The target was the chromosome partitioning protein ParB from Machinavirus.

Target sequence: MGTYREGPESTVTHRSHDYSVDALLDIAERHSLVQIPVSRIEWILNETTLDDERVKNADTDYPIIVLHEGSLYIVLDGAHRLAKAVAEGRDTIAAKILVPANLPKPVR

Starting minibinder: SNLDVPAAVAALRERGVIVSEDDLRRAVEADPILERNVLLFKQPGIDPAVREAALQRIQHRLAKALGDRVELYPVPNQ

The two are predicted to dock like this:
Amino acid sequence: MGTYREGPESTVTHRSHDYSVDALLDIAERHSLVQIPVSRIEWILNETTLDDERVKNADTDYPIIVLHEGSLYIVLDGAHRLAKAVAEGRDTIAAKILVPANLPKPVR
Amino acid sequence: SNLDVPAAVAALRERGVIVSEDDLRRAVEADPILERNVLLFKQPGIDPAVREAALQRIQHRLAKALGDRVELYPVPNQ
Repeated sequence: MGTYREGPESTVTHRSHDYSVDALLDIAERHSLVQIPVSRIEWILNETTLDDERVKNADTDYPIIVLHEGSLYIVLDGAHRLAKAVAEGRDTIAAKILVPANLPKPVR
Repeated sequence: SNLDVPAAVAALRERGVIVSEDDLRRAVEADPILERNVLLFKQPGIDPAVREAALQRIQHRLAKALGDRVELYPVPNQ
């Protein structure tokens, strides 16, 4: 599962590659903050195992990281922040949007 | 399976999702949730928001199952 959290070092899987979340955050620092409709990305919450306490304690002031590939918008980081925003009934969430050319070298 | 695989491939291609018939057939055989979402995506009269969410799940699950064998392109005139 691409947004399924595992292990001591945070990674996310997309296609057949694992990416370091720290590397994604470093790259995203240079990207503009945008507001993205929750409706475009909330589908991922049914594909992600979430921890209720992490949702409750999530800080939506930190932008999520979204990959835009073709017509796909997939959350690479921030599924718990998205879940909190959905639970609060928000229409948009702050995000940094990457394209495939922005992805770092995968760790696997 | 009740899925018309050639028609599904064509419908996905209209949305910039390029996958072979053999790959789609094998992927839906292995993943009933993917199959359900492809059927939902093709459903006449479906709520556009529901159809779009199904398309996102299809792309995600195909990318997971097929890696680079599925191509995801922007739709130029949308």

All structures and binding effects described here were computed, not measured.

## Step 1: A63Q/V70I/L72Y

The model said A63Q/V70I/L72Y greatly weakened the interface, and the starting design remained the incumbent. In that design, Ala63 on the binder's fourth helix grazed target Arg15. In the following loop, Val70 made a backbone hydrogen bond to the same arginine, and binder Leu72 packed against target Glu69 and Leu72. The variant had no reliable bound position. All three side chains grew, so crowding was plausible, but no single swap could be blamed.

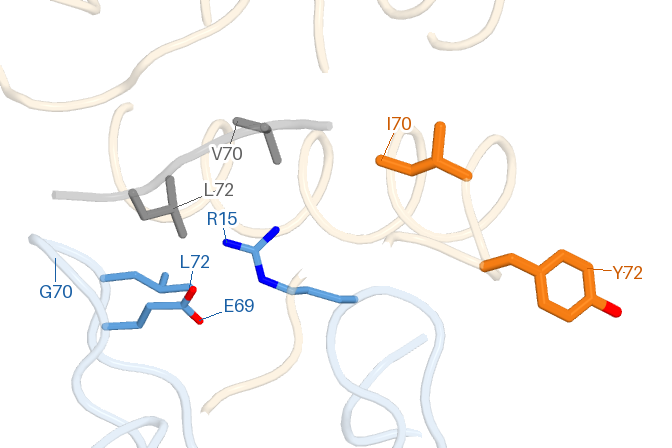
V70I and L72Y overlaid on the starting pose near target Arg15, Glu69 and Leu72, with old side chains gray, new ones orange and target residues blue. Dashes in these pictures mark polar contacts in a single prediction; the text goes by what most predictions agree on, which may be fewer bonds.

## Step 2: Q56E/R57D/A63V

Predicted binding for Q56E/R57D/A63V was far weaker than for the incumbent. On the fourth helix, Gln56 had packed against target Trp43 and Leu72 and hydrogen-bonded to the backbone of target Ser71 and Tyr73, while Arg57 lay against Trp43. The model could not place the variant with confidence. Glutamate lacks glutamine's hydrogen-bond donor, and two new acids near target Glu47 may also have been repelled.

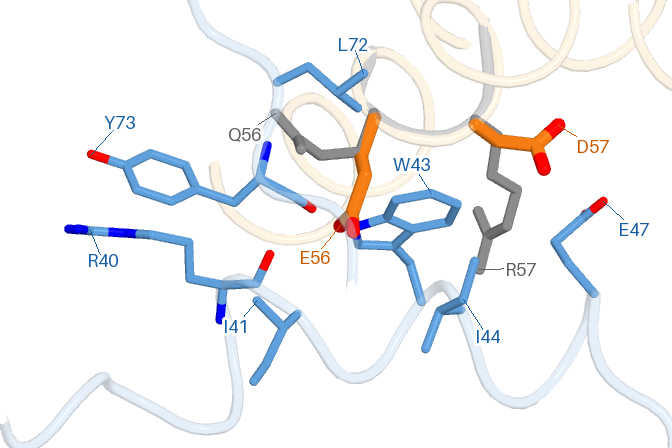
Q56E and R57D overlaid on the starting pose near target Trp43, Glu47, Leu72 and Tyr73.

## Step 3: A63V

On its own, A63V looked like a wash in the prediction and was not kept. Valine's two extra methyl groups turned a glancing contact with target Arg15 into real packing, without a clear benefit. This tolerance suggested that the trouble in step 2 came from the acidic swaps.

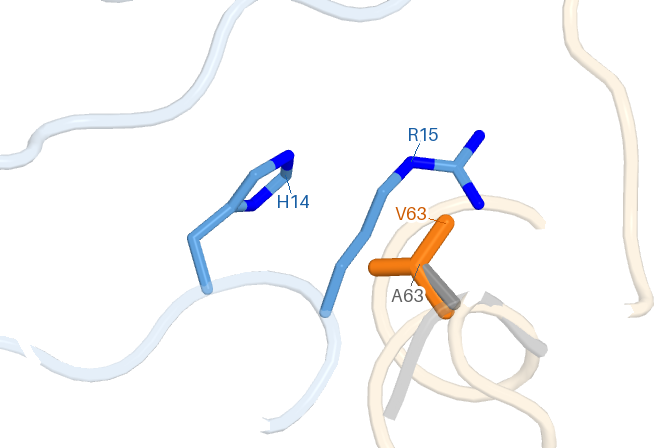
A63V beside target His14 and Arg15.

## Step 4: V50E

V50E was computed to be affinity-neutral, and the incumbent stayed. Neither side chain at this fourth-helix position made lasting contact with the target. Elsewhere, binder Pro74 gained packing against target Gly70, and binder Gln59 lost its hydrogen bond to the backbone of target Leu72, with no evident net effect.

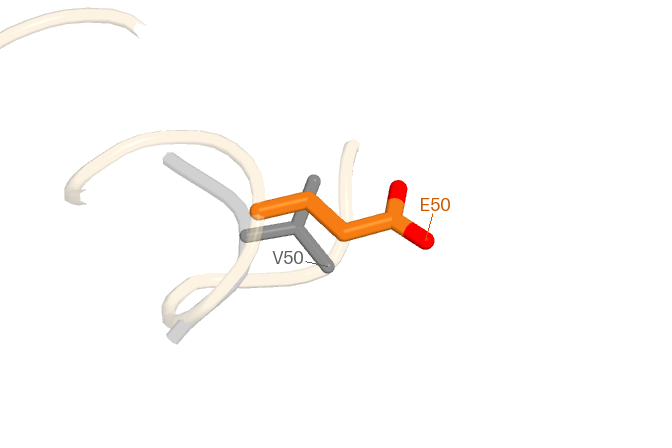
V50E, with no target residue close enough to draw.

## Step 5: Q59M

According to the model, Q59M strengthened the interface, and the variant became the incumbent. Gln59, on the fourth helix, had packed against target Ser71 and Leu72 and hydrogen-bonded to that leucine's backbone. Methionine kept the packing and gave up the bond. A flexible nonpolar chain probably suited the leucine better, and it costs less to strip of water than an amide.

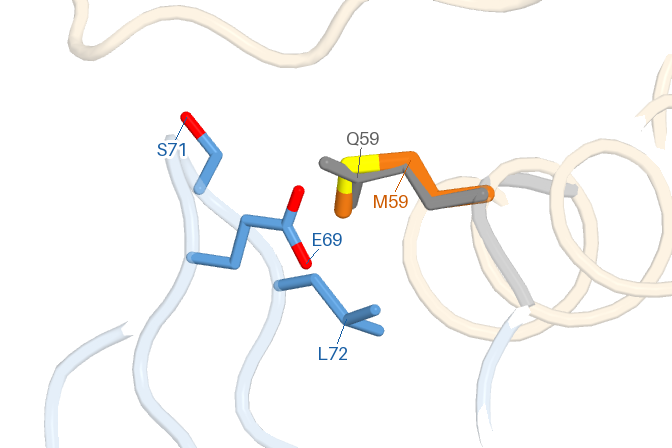
Q59M beside target Glu69, Ser71 and Leu72.

## Step 6: M59Y

Modelled binding for M59Y fell far below the incumbent's, so methionine stayed. Where Met59 had fitted against target Ser71 and Leu72, tyrosine left the binder without a dependable pose. The site seemed to accept slender chains such as glutamine and methionine, but not this broad, rigid ring.

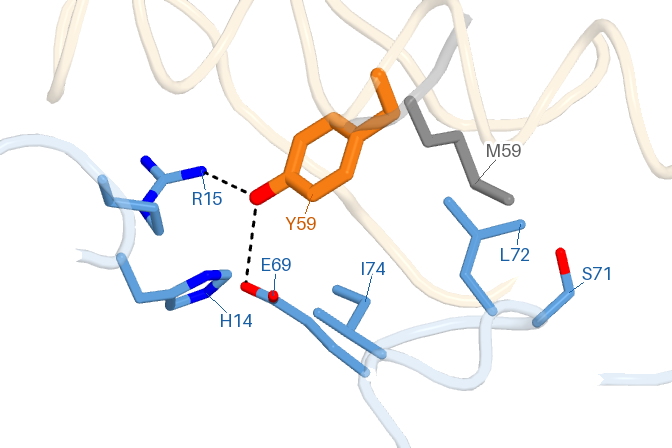
M59Y beside target Glu69, Ser71, Leu72 and Ile74.

## Step 7: E35D

The E35D mutant looked no better or worse in the model and was set aside. This position on the binder's third helix had no steady target contact with either acid. Binder Ala63 gained packing against target Arg15, a contact that had also made little difference in step 3.

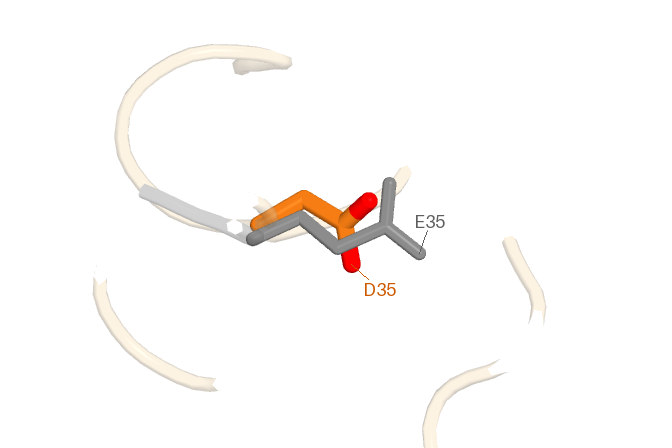
E35D, with no target residue within drawing range.

## Step 8: R57L

R57L was predicted to leave affinity about unchanged and was not adopted. Arg57 had packed against target Trp43, whereas leucine packed against target Glu47 instead. One contact apparently stood in for the other, and a positive charge here was not essential in this design.

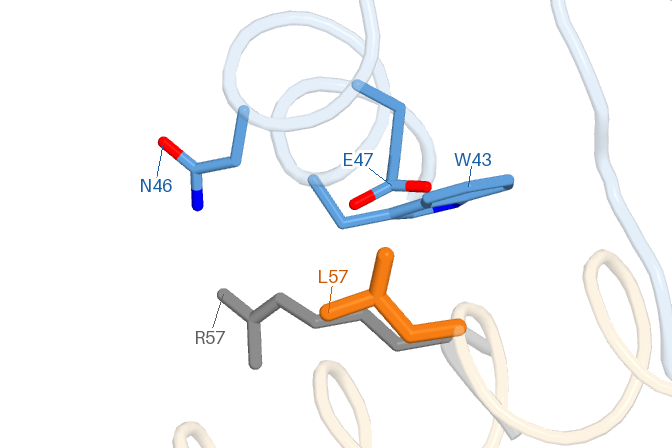
R57L beside target Trp43, Asn46 and Glu47.

## Step 9: Q56N

The model said Q56N weakened the interface, so glutamine stayed. In the incumbent, Gln56 hydrogen-bonded to target Trp43 as well as to the backbone of target Ser71 and Tyr73. Asparagine still packed against target Trp43 and Leu72 but made none of these bonds, probably because its amide, one carbon shorter, could not reach. Binder Arg57 also lost its packing on Trp43, and a new backbone hydrogen bond between binder Lys64 and target Ser16 did not make up the difference.

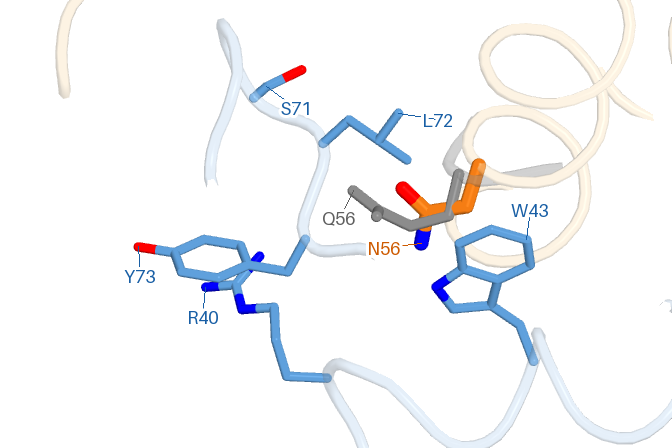
Q56N beside target Trp43, Ser71, Leu72 and Tyr73.

## Step 10: P74D

Predicted binding strength for P74D was level with the incumbent's, and the swap was dropped. Pro74, in the binder's final loop, only brushed target Gly70, while aspartate packed against it. A closer touch at this edge of the interface seemed to count for little.

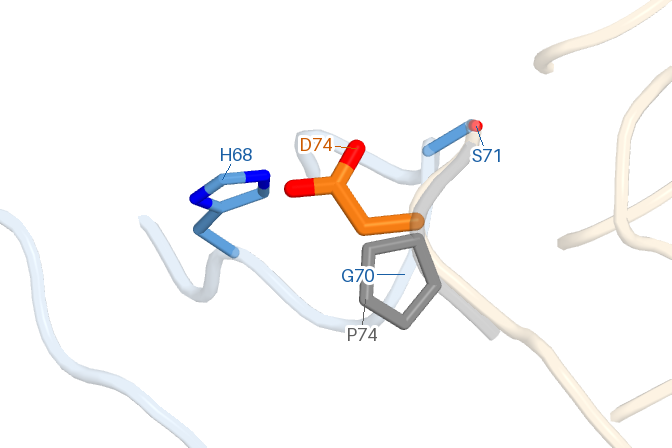
P74D beside target His68, Gly70 and Ser71.

## Step 11: Q56M/M59Y/G67D

Q56M/M59Y/G67D looked like a large setback in the prediction and was discarded. The incumbent had the hydrogen bonds of Gln56, the packing of Met59 on target Ser71 and Leu72, and a backbone hydrogen bond from loop residue Gly67 to target Arg15. No trustworthy complex emerged for the variant. M59Y had been enough to cause this in step 6, so the other two swaps could not be judged here.

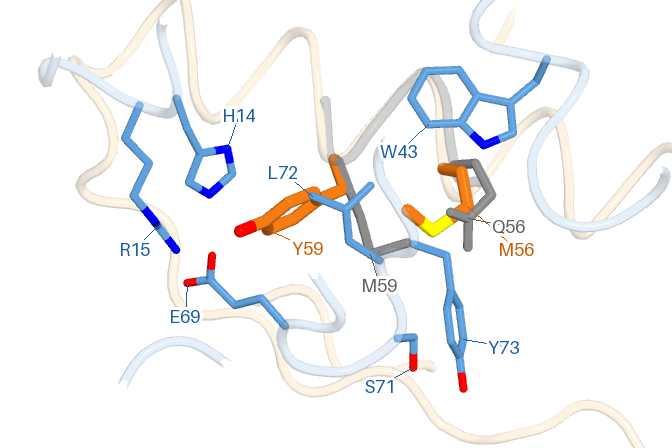
Q56M and M59Y overlaid on the incumbent's pose near target Trp43, Ser71, Leu72 and Tyr73.

## Step 12: Q56F

Q56F was computed to reduce affinity sharply, and the incumbent held. Phenylalanine might have been expected to stack on target Trp43, yet the model found no convincing way to dock the variant. The ring could make none of glutamine's hydrogen bonds and may have been too bulky beside the target backbone.

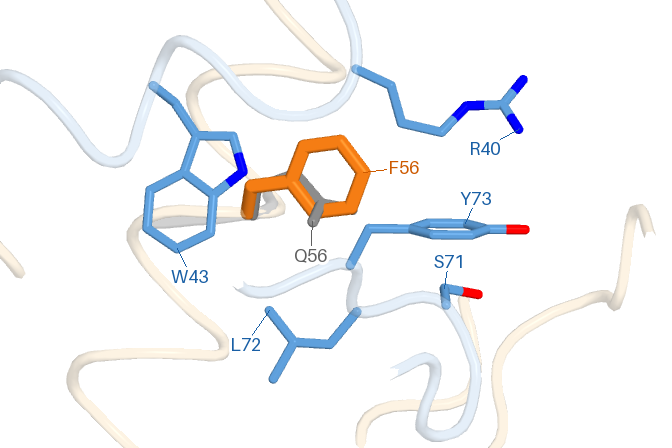
Q56F overlaid on the incumbent's pose near target Trp43, Ser71, Leu72 and Tyr73.

## Step 13: N37L/A63V/Y73H

The model indicated that N37L/A63V/Y73H strengthened the interface, and all three swaps joined Q59M in the new incumbent. Val63 packed against target Arg15, which alanine had only grazed. Position 37, on the third helix, made no steady target contact before or after, and binder His73 skimmed target Gly70 and Ser71 just as the tyrosine had. Since A63V alone had been neutral in the starting design, the contacts did not explain the gain, and the credit belonged to the set.

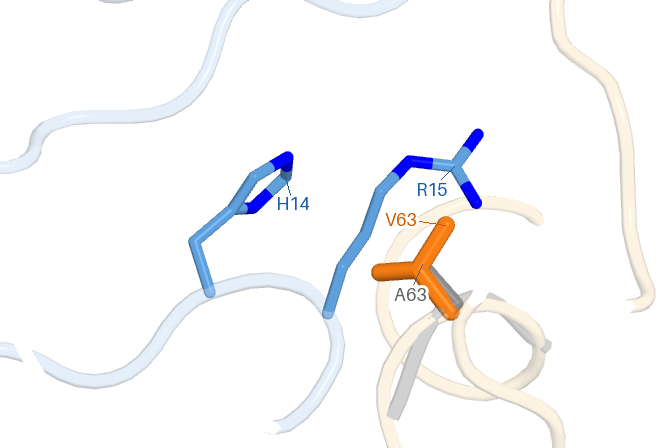
A63V beside target His14 and Arg15.

## Step 14: Q56M

Binding of the Q56M variant was predicted to be far weaker than the incumbent's, and it was rejected. Gln56 had again tied target Trp43 to the backbone of target Ser71 and Tyr73, but with methionine the pose became uncertain. The swap that had helped at position 59 thus hurt here. Methionine has similar reach, so the missing amide was the likely cause.

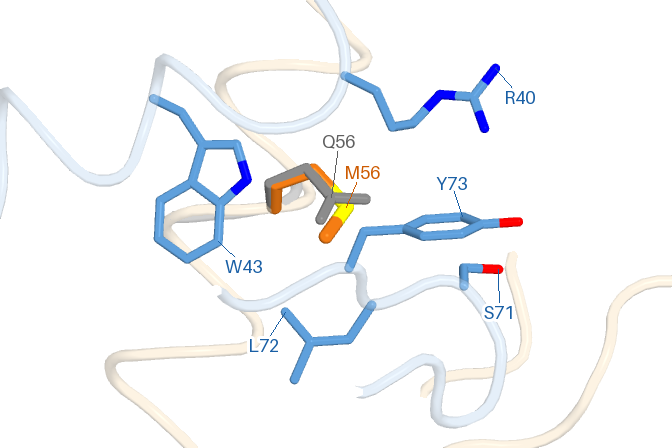
Q56M overlaid on the incumbent's pose near target Trp43, Ser71, Leu72 and Tyr73.

## Step 15: P74E

P74E came out about even in the model, and proline stayed. Glutamate packed against target Gly70, which proline had hardly reached, and added a hydrogen bond to target His68. Such a peripheral bond probably competes with water and gains little, in keeping with the indifference to aspartate in step 10.

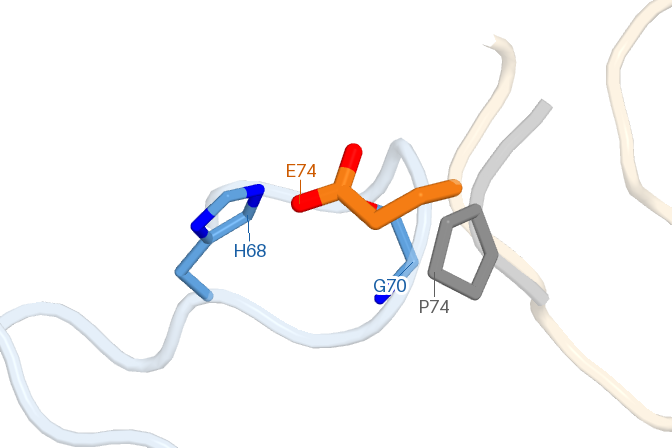
P74E beside target His68 and Gly70.

## Step 16: R57K/E71K/L72P

R57K/E71K/L72P was a strongly affinity-reducing change in the calculation and was not kept. In this incumbent, Arg57 packed against target Trp43 and Glu47 and formed a salt bridge with the latter. Binder Glu71 lightly touched target Arg15, and binder Leu72 packed against target Glu69 and Leu72. The variant had no well-defined binding mode. Proline may have distorted the loop and removed packing, or Lys71 may have repelled the arginine, but the swaps were not tested separately.

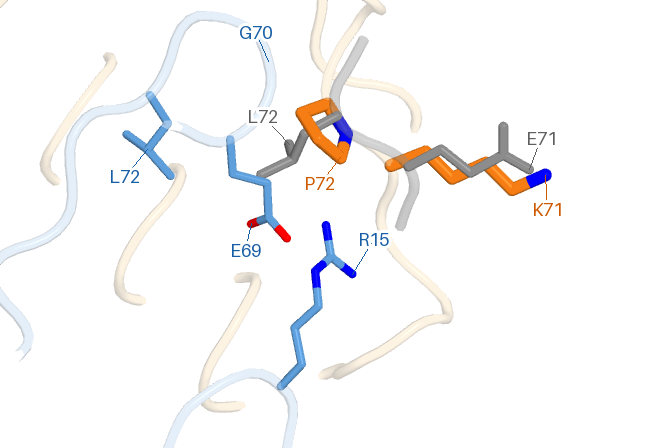
E71K and L72P near target Arg15, Glu69, Gly70 and Leu72.

## Step 17: V63D

The model said V63D severely weakened the interface, so valine remained. Val63 had packed against target Arg15. Although aspartate might seem a natural partner for arginine, the variant could not be placed reliably. Given that alanine and valine were both accepted, the position probably faced a sheltered spot where burying a charge was costly.

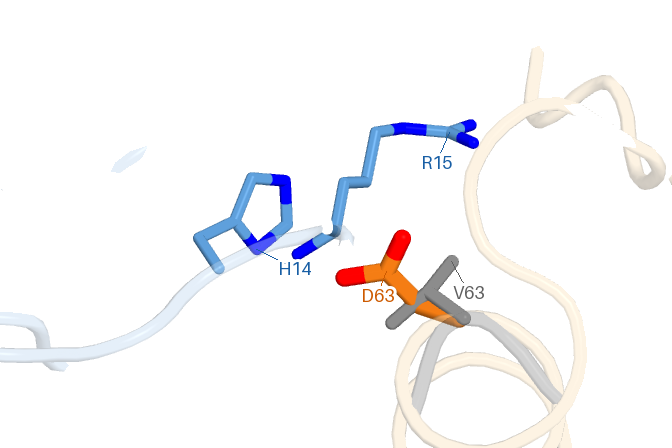
V63D overlaid on the incumbent's pose near target His14 and Arg15.

## Step 18: H60R/R61Q/V70K

Computed binding for H60R/R61Q/V70K was far below that of the incumbent, which stood. On the fourth helix, His60 had packed against target Trp43, Glu47 and Ile74, and Arg61 had formed a salt bridge with Glu47. Val70 had made its backbone hydrogen bond to target Arg15. The model settled on no credible arrangement for the variant. A poorer fit at 60, the lost charge at 61 and a lysine near the target's arginine could each have contributed.

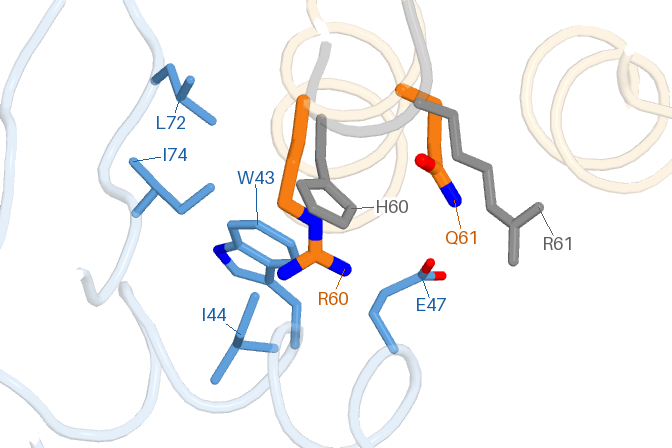
H60R and R61Q overlaid on the incumbent's pose near target Trp43, Glu47 and Ile74.

## Step 19: Q56V/V63S/H73M

Q56V/V63S/H73M looked much worse in the prediction and was not adopted. Val56 still packed against target Trp43 but lost all of glutamine's hydrogen bonds. Ser63 only grazed target His14 and Arg15 where valine had packed on the arginine, and Met73 skimmed target Gly70 and Ser71 as histidine had. Elsewhere, binder Arg15 lost its backbone hydrogen bond to target Ser71, binder Arg57 its packing on target Glu47, and binder Leu72 its packing on target Leu72, while binder Pro74 gained contact with target Gly70. Earlier steps made Q56V the leading suspect, although it was not isolated.

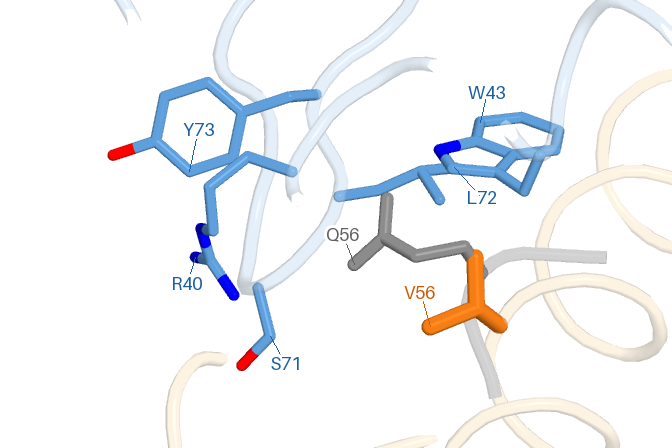
Q56V beside target Trp43, Ser71, Leu72 and Tyr73.

## The final design

The best design was the incumbent from step 13, carrying N37L/Q59M/A63V/Y73H. It was predicted to bind far better than the starting design, with a confidently modelled interface.

Final sequence: SNLDVPAAVAALRERGVIVSEDDLRRAVEADPILERLVLLFKQPGIDPAVREAALQRIMHRLVKALGDRVELHPVPNQ

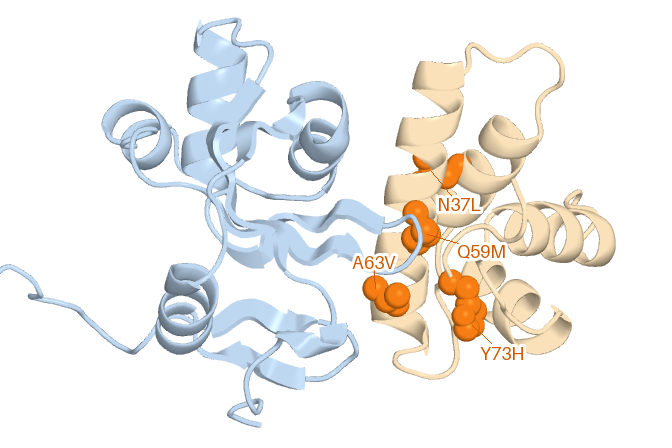
The final complex, with the target pale blue, the binder pale orange and side chains that differ from the start as orange spheres.

## What the target wanted

The predictions favored an interface carried by the binder's fourth helix. They preferred glutamine at 56, whose amide reached target Trp43 and the backbone of target Ser71 and Tyr73. They favored a slender nonpolar chain, methionine, at 59 against target Ser71 and Leu72, and a small nonpolar one at 63 against target Arg15. Binder His60 packed against target Trp43, Glu47 and Ile74, and binder Arg57 and Arg61 paired with Glu47, though leucine was tolerated at 57 in an earlier incumbent.

In the following loop, binder Gly67 and Val70 held target Arg15 through backbone hydrogen bonds, binder Asp68 added a salt bridge to it, and binder Leu72 packed against target Glu69 and Leu72. Positions 60, 61, 67, 70 and 72 were changed only in combinations that fared badly, so retaining them was prudent, but their individual needs remained unknown.

The predictions argued against shortening or removing the amide at 56, placing tyrosine at 59 or putting aspartate at 63. Acidic swaps at 35, 50 and 74, away from the interface or at its rim, made little predicted difference.